User: The target is the ADF-H domain of mouse twinfilin-2, an actin-binding protein. Where does my 86-residue minibinder sit on it?

Target: GLAFPLQPEAQRALQQLKQKTVNYIQLKLDLERETIELVHTEPTNVAQLPSRIPRDAARYHFFLYKHTHEGDALESVVFIYSMPGYKCSIKERMLYSSCKSRLLDSVEQDFQLEIAKKIEIGDGAELTAEFLYDEVH

Starting binder: SYEDEFMSYVDFYNNFPERAAELYPKLYKLYKIIERIVKELAESGEDLALLADYEDLYDAASTLLKMVAAQMAENAAERARKGIPN

Co-folded model of the target and the binder:
């Protein structure tokens, strides 16, 4: 896989996610600078998550998913890769697919974040509460 | 199609980066084919939409070629550190 460096704001956001002071991170690749950049960390609930997914650009997302499993309240970090298909250039599709694994390795190794589930979607409408429950369970 | 072949090379790179040297000559051959098609379409000027499609593929192919070359250098450096022949 290809390693683009995480910019300082993206690194700080990942630390904040580990500390649970933010619950959502959106990242993008800057194809010219060959970097991973922070888009935002707006607070996000499950109902809002579909609206965070761009229709014409690829993105990486980390979401602190609050759920219940066998009676226990849990918080799990879910990774989402959103790629709206032919609306993205071949270069964009290639670079996001190639950078994903090295990003996830860095997140787990360098930020000690456990990724409970890795999800790929094309359309924000796919991210229903039922879908997230089924993917995590 | 040439896009399908290209994407298969992207998949190979992602799954088998340690074998980048096996990929490079195949990718280079595809890249040269795409380059020739772009030049021919640009000179004719008759199908601007098709030209734009091949220019997108050409840009992606040149980028992947750079990535594969960098991976080969990384692999060679790692082999040197471990004392493994190239």
């Amino acid at each position: 896989g290809l390693a683009f460096p995480l910019q300082p704001e993206a690194q700080r956001a990942l630390q904040q996610l580990k500390q649970k002071t933010v619950n959502y991170i959106q990242l993008k690749l800057d194809l010219e600078r060959e970097t991973i950049e922070l888009v935002h960390t707006e607070p996000t609930n499950v109902a809002q998550l579909p609206s965070r997914i761009p229709r014409d650009a690829a993105r990486y997302h980390f979401f602190l998913y609050k759920h219940t499993h066998e009676g226990d309240a849990l918080e799990s970090v879910v990774f989402i890769y959103s790629m709206p298909g032919y609306k993205c250039s071949i270069k964009e599709r290639m670079l996001y697919s190639s950078c994903k694994s090295r990003l996830l390795d860095s997140v787990e190794q360098d930020f000690q974040l456990e990724i409970a589930k890795k999800i790929e979607i094309g359309d924000g409408a796919e991210l229903t509460a039922e879908f997230l429950y089924d993917e995590v369970h | 199609s040439y896009e399908d072949e290209f994407m298969s090379y992207v998949d190979f790179y992602n799954n088998f980066p340690e074998r980048a040297a096996e990929l490079y000559p195949k990718l280079y051959k595809l890249y040269k084919i795409i380059e020739r098609i772009v030049k021919e379409l640009a000179e004719s000027g008759e199908d601007l939409a098709l030209l734009a499609d091949y220019e997108d593929l050409y840009d992606a192919a040149s980028t992947l070629l750079k990535m594969v070359a960098a991976q080969m250098a990384e692999n060679a450096a790692e082999r040197a550190r471990k004392g493994i022949p190239n």

Advisor: Mainly along the target's helical stretch from I90 to R102, with loop residues G1 and L2 alongside. Binder helices 1 and 3 cover the target's hydrophobic I90 and M94, while binder E3 and D59 form salt bridges with target R93 and K91, respectively. All structures and binding effects here are computed, not measured.

User: Which direction does binding move with Q71->R?

Advisor: Downward, by prediction. On binder helix 3, Q71 only grazes target G1. Arginine puts a positive charge near target R102, which may cause repulsion, although binder E74 gains a salt bridge to R102. The starting sequence remains the working design.

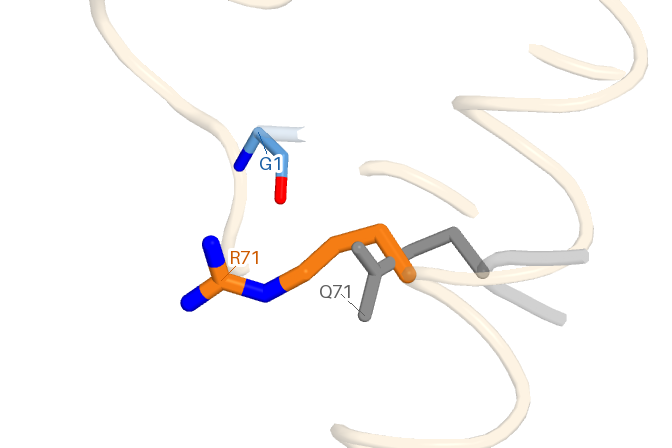
Q71->R near target G1, with the old side chain gray, the new one orange and the target blue. Each close-up shows one of several predicted models, with close polar atoms joined by dashes; the text goes by what most predictions agree on, which may be fewer bonds.

User: Would M7->F/D56->N strengthen the binder's grip?

Advisor: No, predicted binding stays roughly where it was. On helix 1, M7 just brushes target I90, whereas phenylalanine rests against I90, R93 and M94. Neither residue at binder position 56 makes steady contact, and binder N14 loses its hydrogen bond to target S97. The pair is dropped.

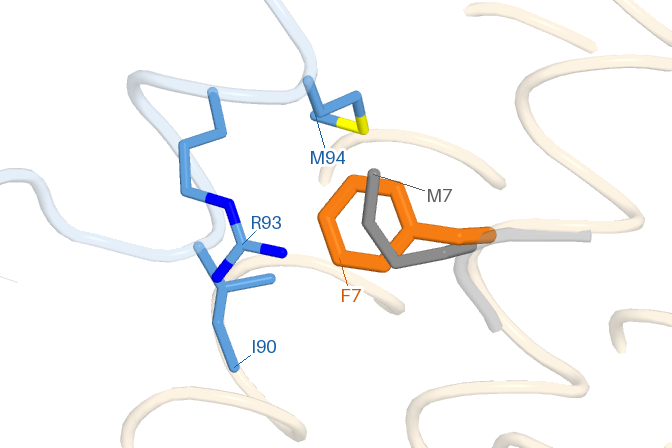
M7->F beside target I90, R93 and M94.

User: I'm considering ordering M7->W/L64->F. Does it bind better or worse than the working design?

Advisor: Better; predicted binding improves. Tryptophan extends from target I90 across R93 and M94, plausibly burying more nonpolar surface than methionine. On binder helix 3, F64 meets target M94 as leucine did. Binder E3 loses its salt bridge. This variant cannot separate the substitutions, and both enter the working design.

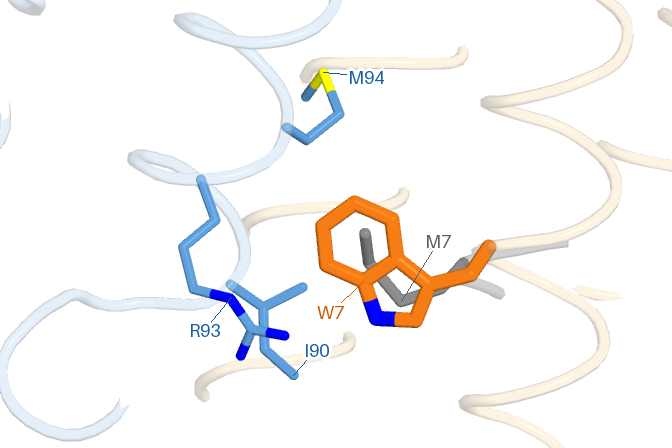
M7->W beside target I90, R93 and M94.

User: Does W7->M/D56->L bring stronger binding?

Advisor: No, computed binding about matches the working design. Methionine keeps target I90 but gives up R93 and M94. Leucine loses the aspartate's contact with target S89 and its hydrogen bond to the I90 backbone. Binder E3 regains its salt bridge, perhaps compensating. Neither substitution is kept.

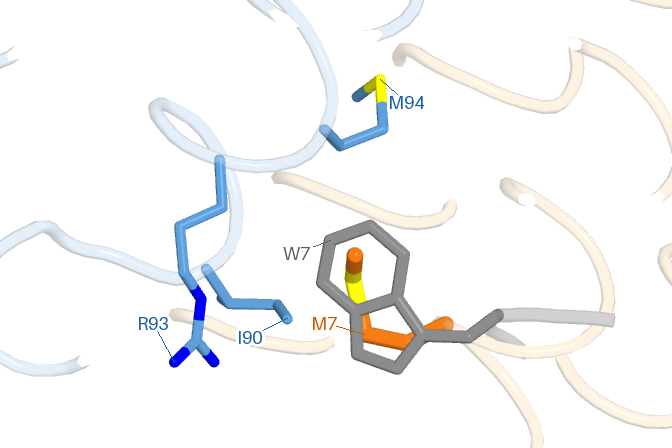
W7->M with target I90, R93 and M94.

User: Does M67->W make this a better or a worse binder?

Advisor: Neither; it is predicted to stay comparable. On helix 3, M67 lies against target M94 and L95. Tryptophan instead reaches target L2, F4 and E34, hydrogen bonding to E34. This looks like trading one patch for another, and M67 stays.

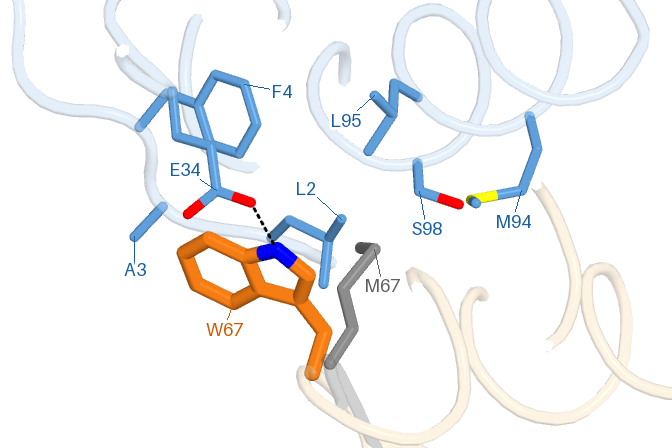
M67->W among target L2, F4, E34, M94 and L95.

User: Which way does binding move with D11->F/K82->L?

Advisor: Nowhere; the prediction is flat. Binder positions 11, on helix 1, and 82, on helix 3, lack lasting target contact before and after, so the added hydrophobic groups apparently find no partner. Neither is adopted.

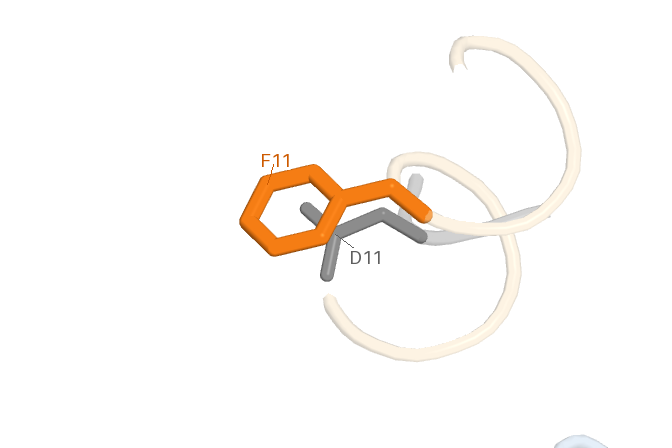
D11->F, with no target residue close enough to draw.

User: Would N14->Y tighten the grip?

Advisor: No, it greatly weakens the predicted grip. N14, on helix 1, hydrogen bonds to target S97 and S98. Tyrosine abandons those bonds and lies against target S101, suggesting that its long side chain overshoots the serines. N14 stays.

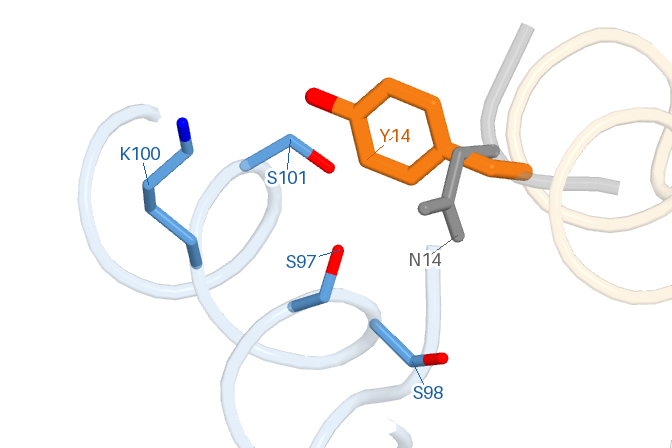
N14->Y near target S97, S98, K100 and S101.

User: If I order A70->Y, should I expect better or worse binding?

Advisor: Neither; expect about the same. A70, on helix 3, nestles against target G1 and L2, while tyrosine finds no stable contact. Binder M67 picks up target L2, possibly covering the loss. The working design keeps alanine.

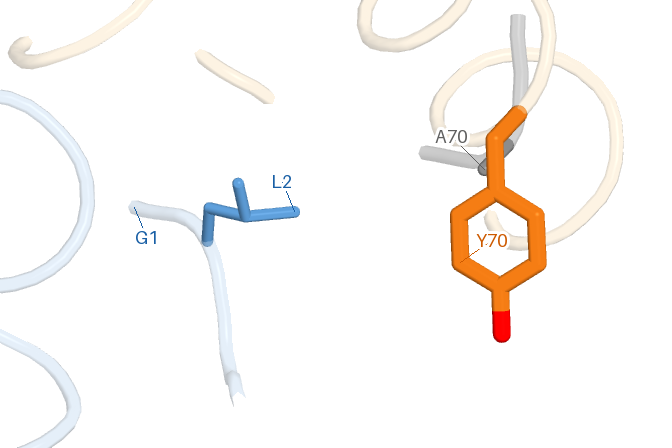
A70->Y near target G1 and L2.

User: Does A70->V/Q71->R produce stronger binding?

Advisor: No, modelled binding is essentially level. Valine holds target G1 but loses L2, and binder M67 shifts from target M94 and L95 toward L2 and S98. Where Q71 skimmed target R102, arginine again brings like charges together, so that proximity does not always mean a net loss. Neither substitution carries forward.

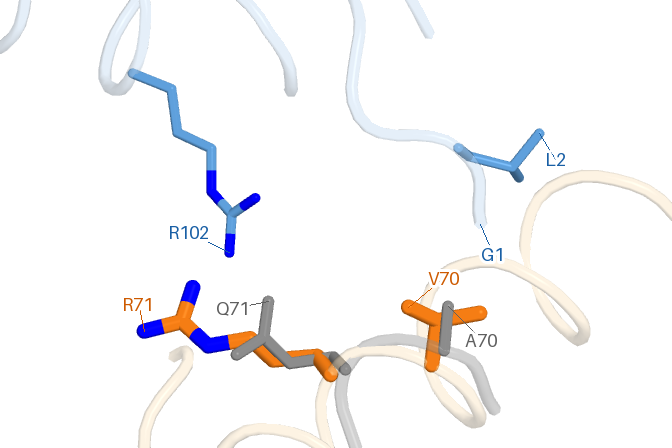
A70->V/Q71->R with target G1, L2 and R102.

User: How would you assess E74->N: a better binder or a worse one?

Advisor: Probably worse, according to the prediction. E74, on helix 3, forms a salt bridge with target R102, whereas the shorter, neutral asparagine has no steady partner. The bridge from binder D59 to target K91 also disappears. Lost charge pairing is a plausible cause, and E74 stays.

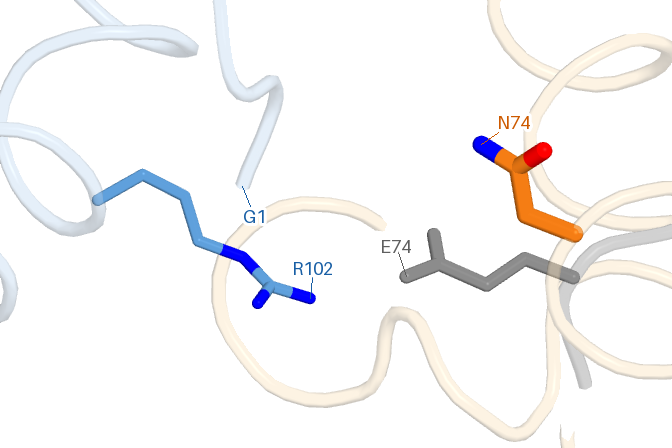
E74->N near target G1 and R102.

User: Where does D11->F/F64->L take binding?

Advisor: Nowhere much, as computed. Binder position 11 still has no steady target contact, and either residue at 64 touches target M94. Some contacts lapse elsewhere, including binder D59's salt bridge, without evident cost. The working design is unchanged.

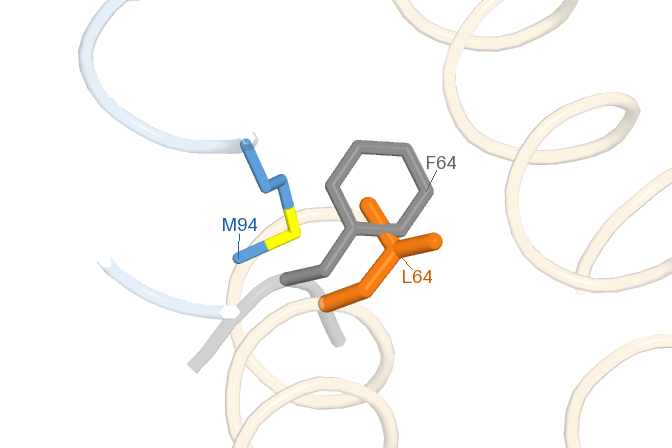
F64->L beside target M94.

User: Would D56->S strengthen the hold on the target?

Advisor: Yes, predicted binding strengthens slightly. D56, on helix 3, touches target S89 and I90 and hydrogen bonds to the I90 backbone; serine hardly reaches I90. Binder M67 gains target L2, but that also happens in variants that do not improve, so the contacts leave this unexplained. S56 joins the working design.

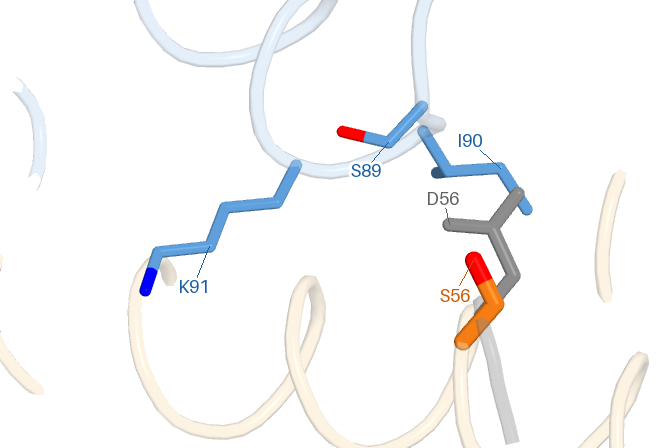
D56->S near target S89, I90 and K91.

User: Before ordering K26->R/S56->D, I'd like to know whether it binds better or worse.

Advisor: Neither; the prediction is about the same. Position 26, on helix 2, makes no lasting target contact either way. Aspartate recovers its contacts with target S89 and I90, including the backbone hydrogen bond, which suggests these matter little overall. K26 and S56 stay.

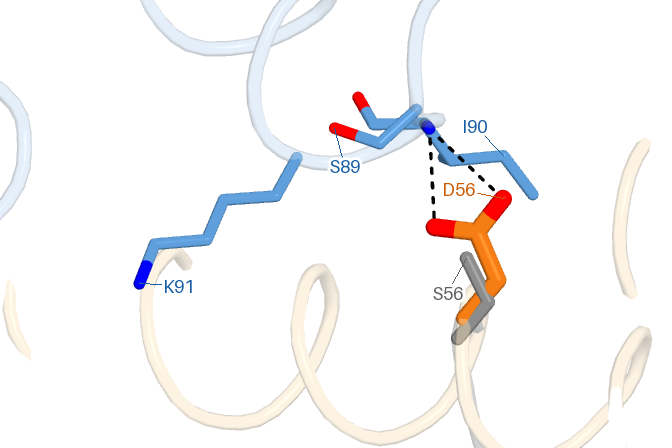
S56->D near target S89, I90 and K91.

User: Does Y13->N lead to stronger binding?

Advisor: No, predicted binding weakens. Y13, on helix 1, leans on target S98, and asparagine loses that contact. Neighboring binder N14 also lets go of S98, hydrogen bond included, so the ring may help organize this patch. Y13 is retained.

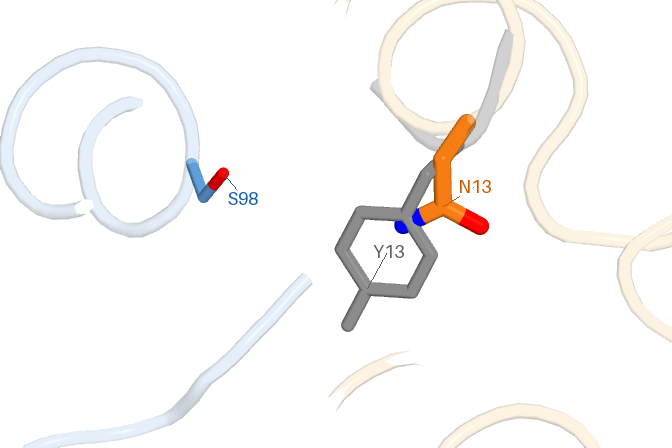
Y13->N beside target S98.

User: Does W7->M alone make a better or a worse binder?

Advisor: A worse one, by prediction. Methionine touches target I90 but leaves R93 and M94, supporting a role for tryptophan's broad ring. The same reversal was neutral alongside D56->L, so its cost may depend on the surrounding sequence. W7 stays.

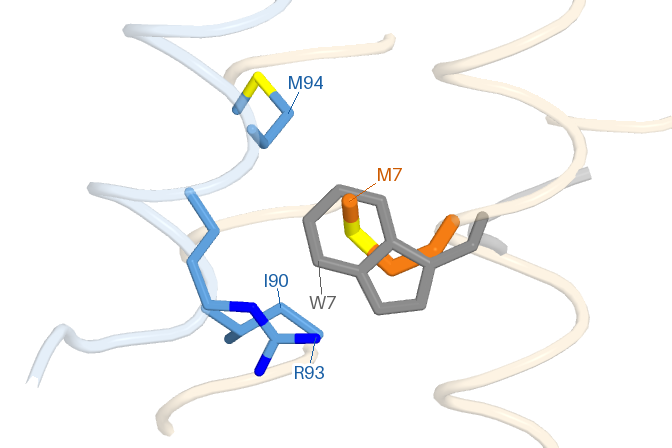
W7->M against target I90, R93 and M94.

User: Which direction does binding move with F64->L alone?

Advisor: It is predicted to stay flat. Both side chains contact target M94, and losses elsewhere, such as binder T63's contact with target L95, carry no clear penalty. This points to W7 as the likelier source of the earlier joint gain. F64 remains.

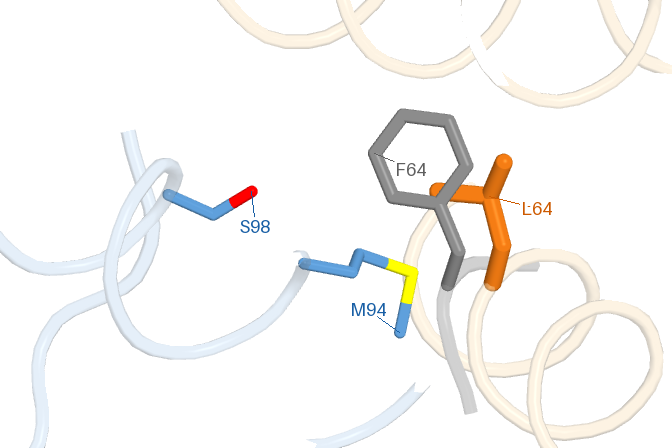
F64->L with target M94 and S98.

User: Would N14->H strengthen the grip?

Advisor: Yes, slightly, in the prediction. Histidine gives up asparagine's hydrogen bond to target S97 but keeps the bond to S98 and rests against both serines. Its compact polar ring may fit where tyrosine could not. Binder Q71 also gains a hydrogen bond to the backbone of target G1, while binder Y13 leaves S98. H14 enters the working design.

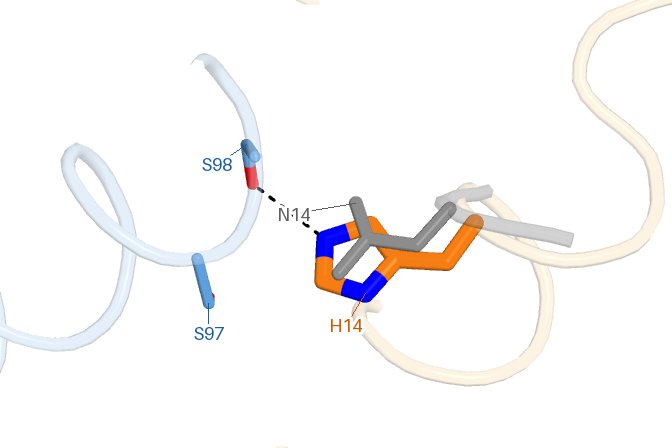
N14->H beside target S97 and S98.

User: Which design is best overall?

Advisor: The one carrying M7->W/N14->H/D56->S/L64->F. It is predicted to bind far better than the start, with a confidently modelled interface.

Final binder: SYEDEFWSYVDFYHNFPERAAELYPKLYKLYKIIERIVKELAESGEDLALLADYESLYDAASTFLKMVAAQMAENAAERARKGIPN

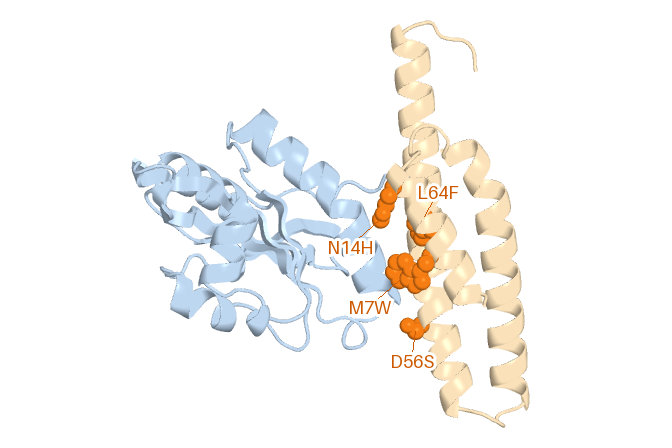
The final complex, with the target pale blue, the binder pale orange and side chains that differ from the start as orange spheres.

User: What does this target want from a binder?

Advisor: The predictions favor a largely nonpolar surface over target I90 and M94, supplied by binder F6, W7, V10, L57, A60, T63, F64 and M67. A broad tryptophan ring suits position 7, while leucine or phenylalanine serves at 64.

Around that core, they favor a compact hydrogen-bonding residue at binder 14, histidine or asparagine, facing target S97 and S98. Tyrosine is preferred to asparagine at binder 13, at least beside N14, and serine has a slight edge at 56. Acidic binder residues E3, D59 and E74 pair with target R93, K91 and R102, respectively, though only E74 is probed directly, and its benefit is tentative.

Above all, the predictions argue against tyrosine at binder 14, and they suggest caution with arginine at 71, near target R102. Extra bulk at binder 67 or 70, or hydrophobic residues at 11 and 82, bring no expected gain.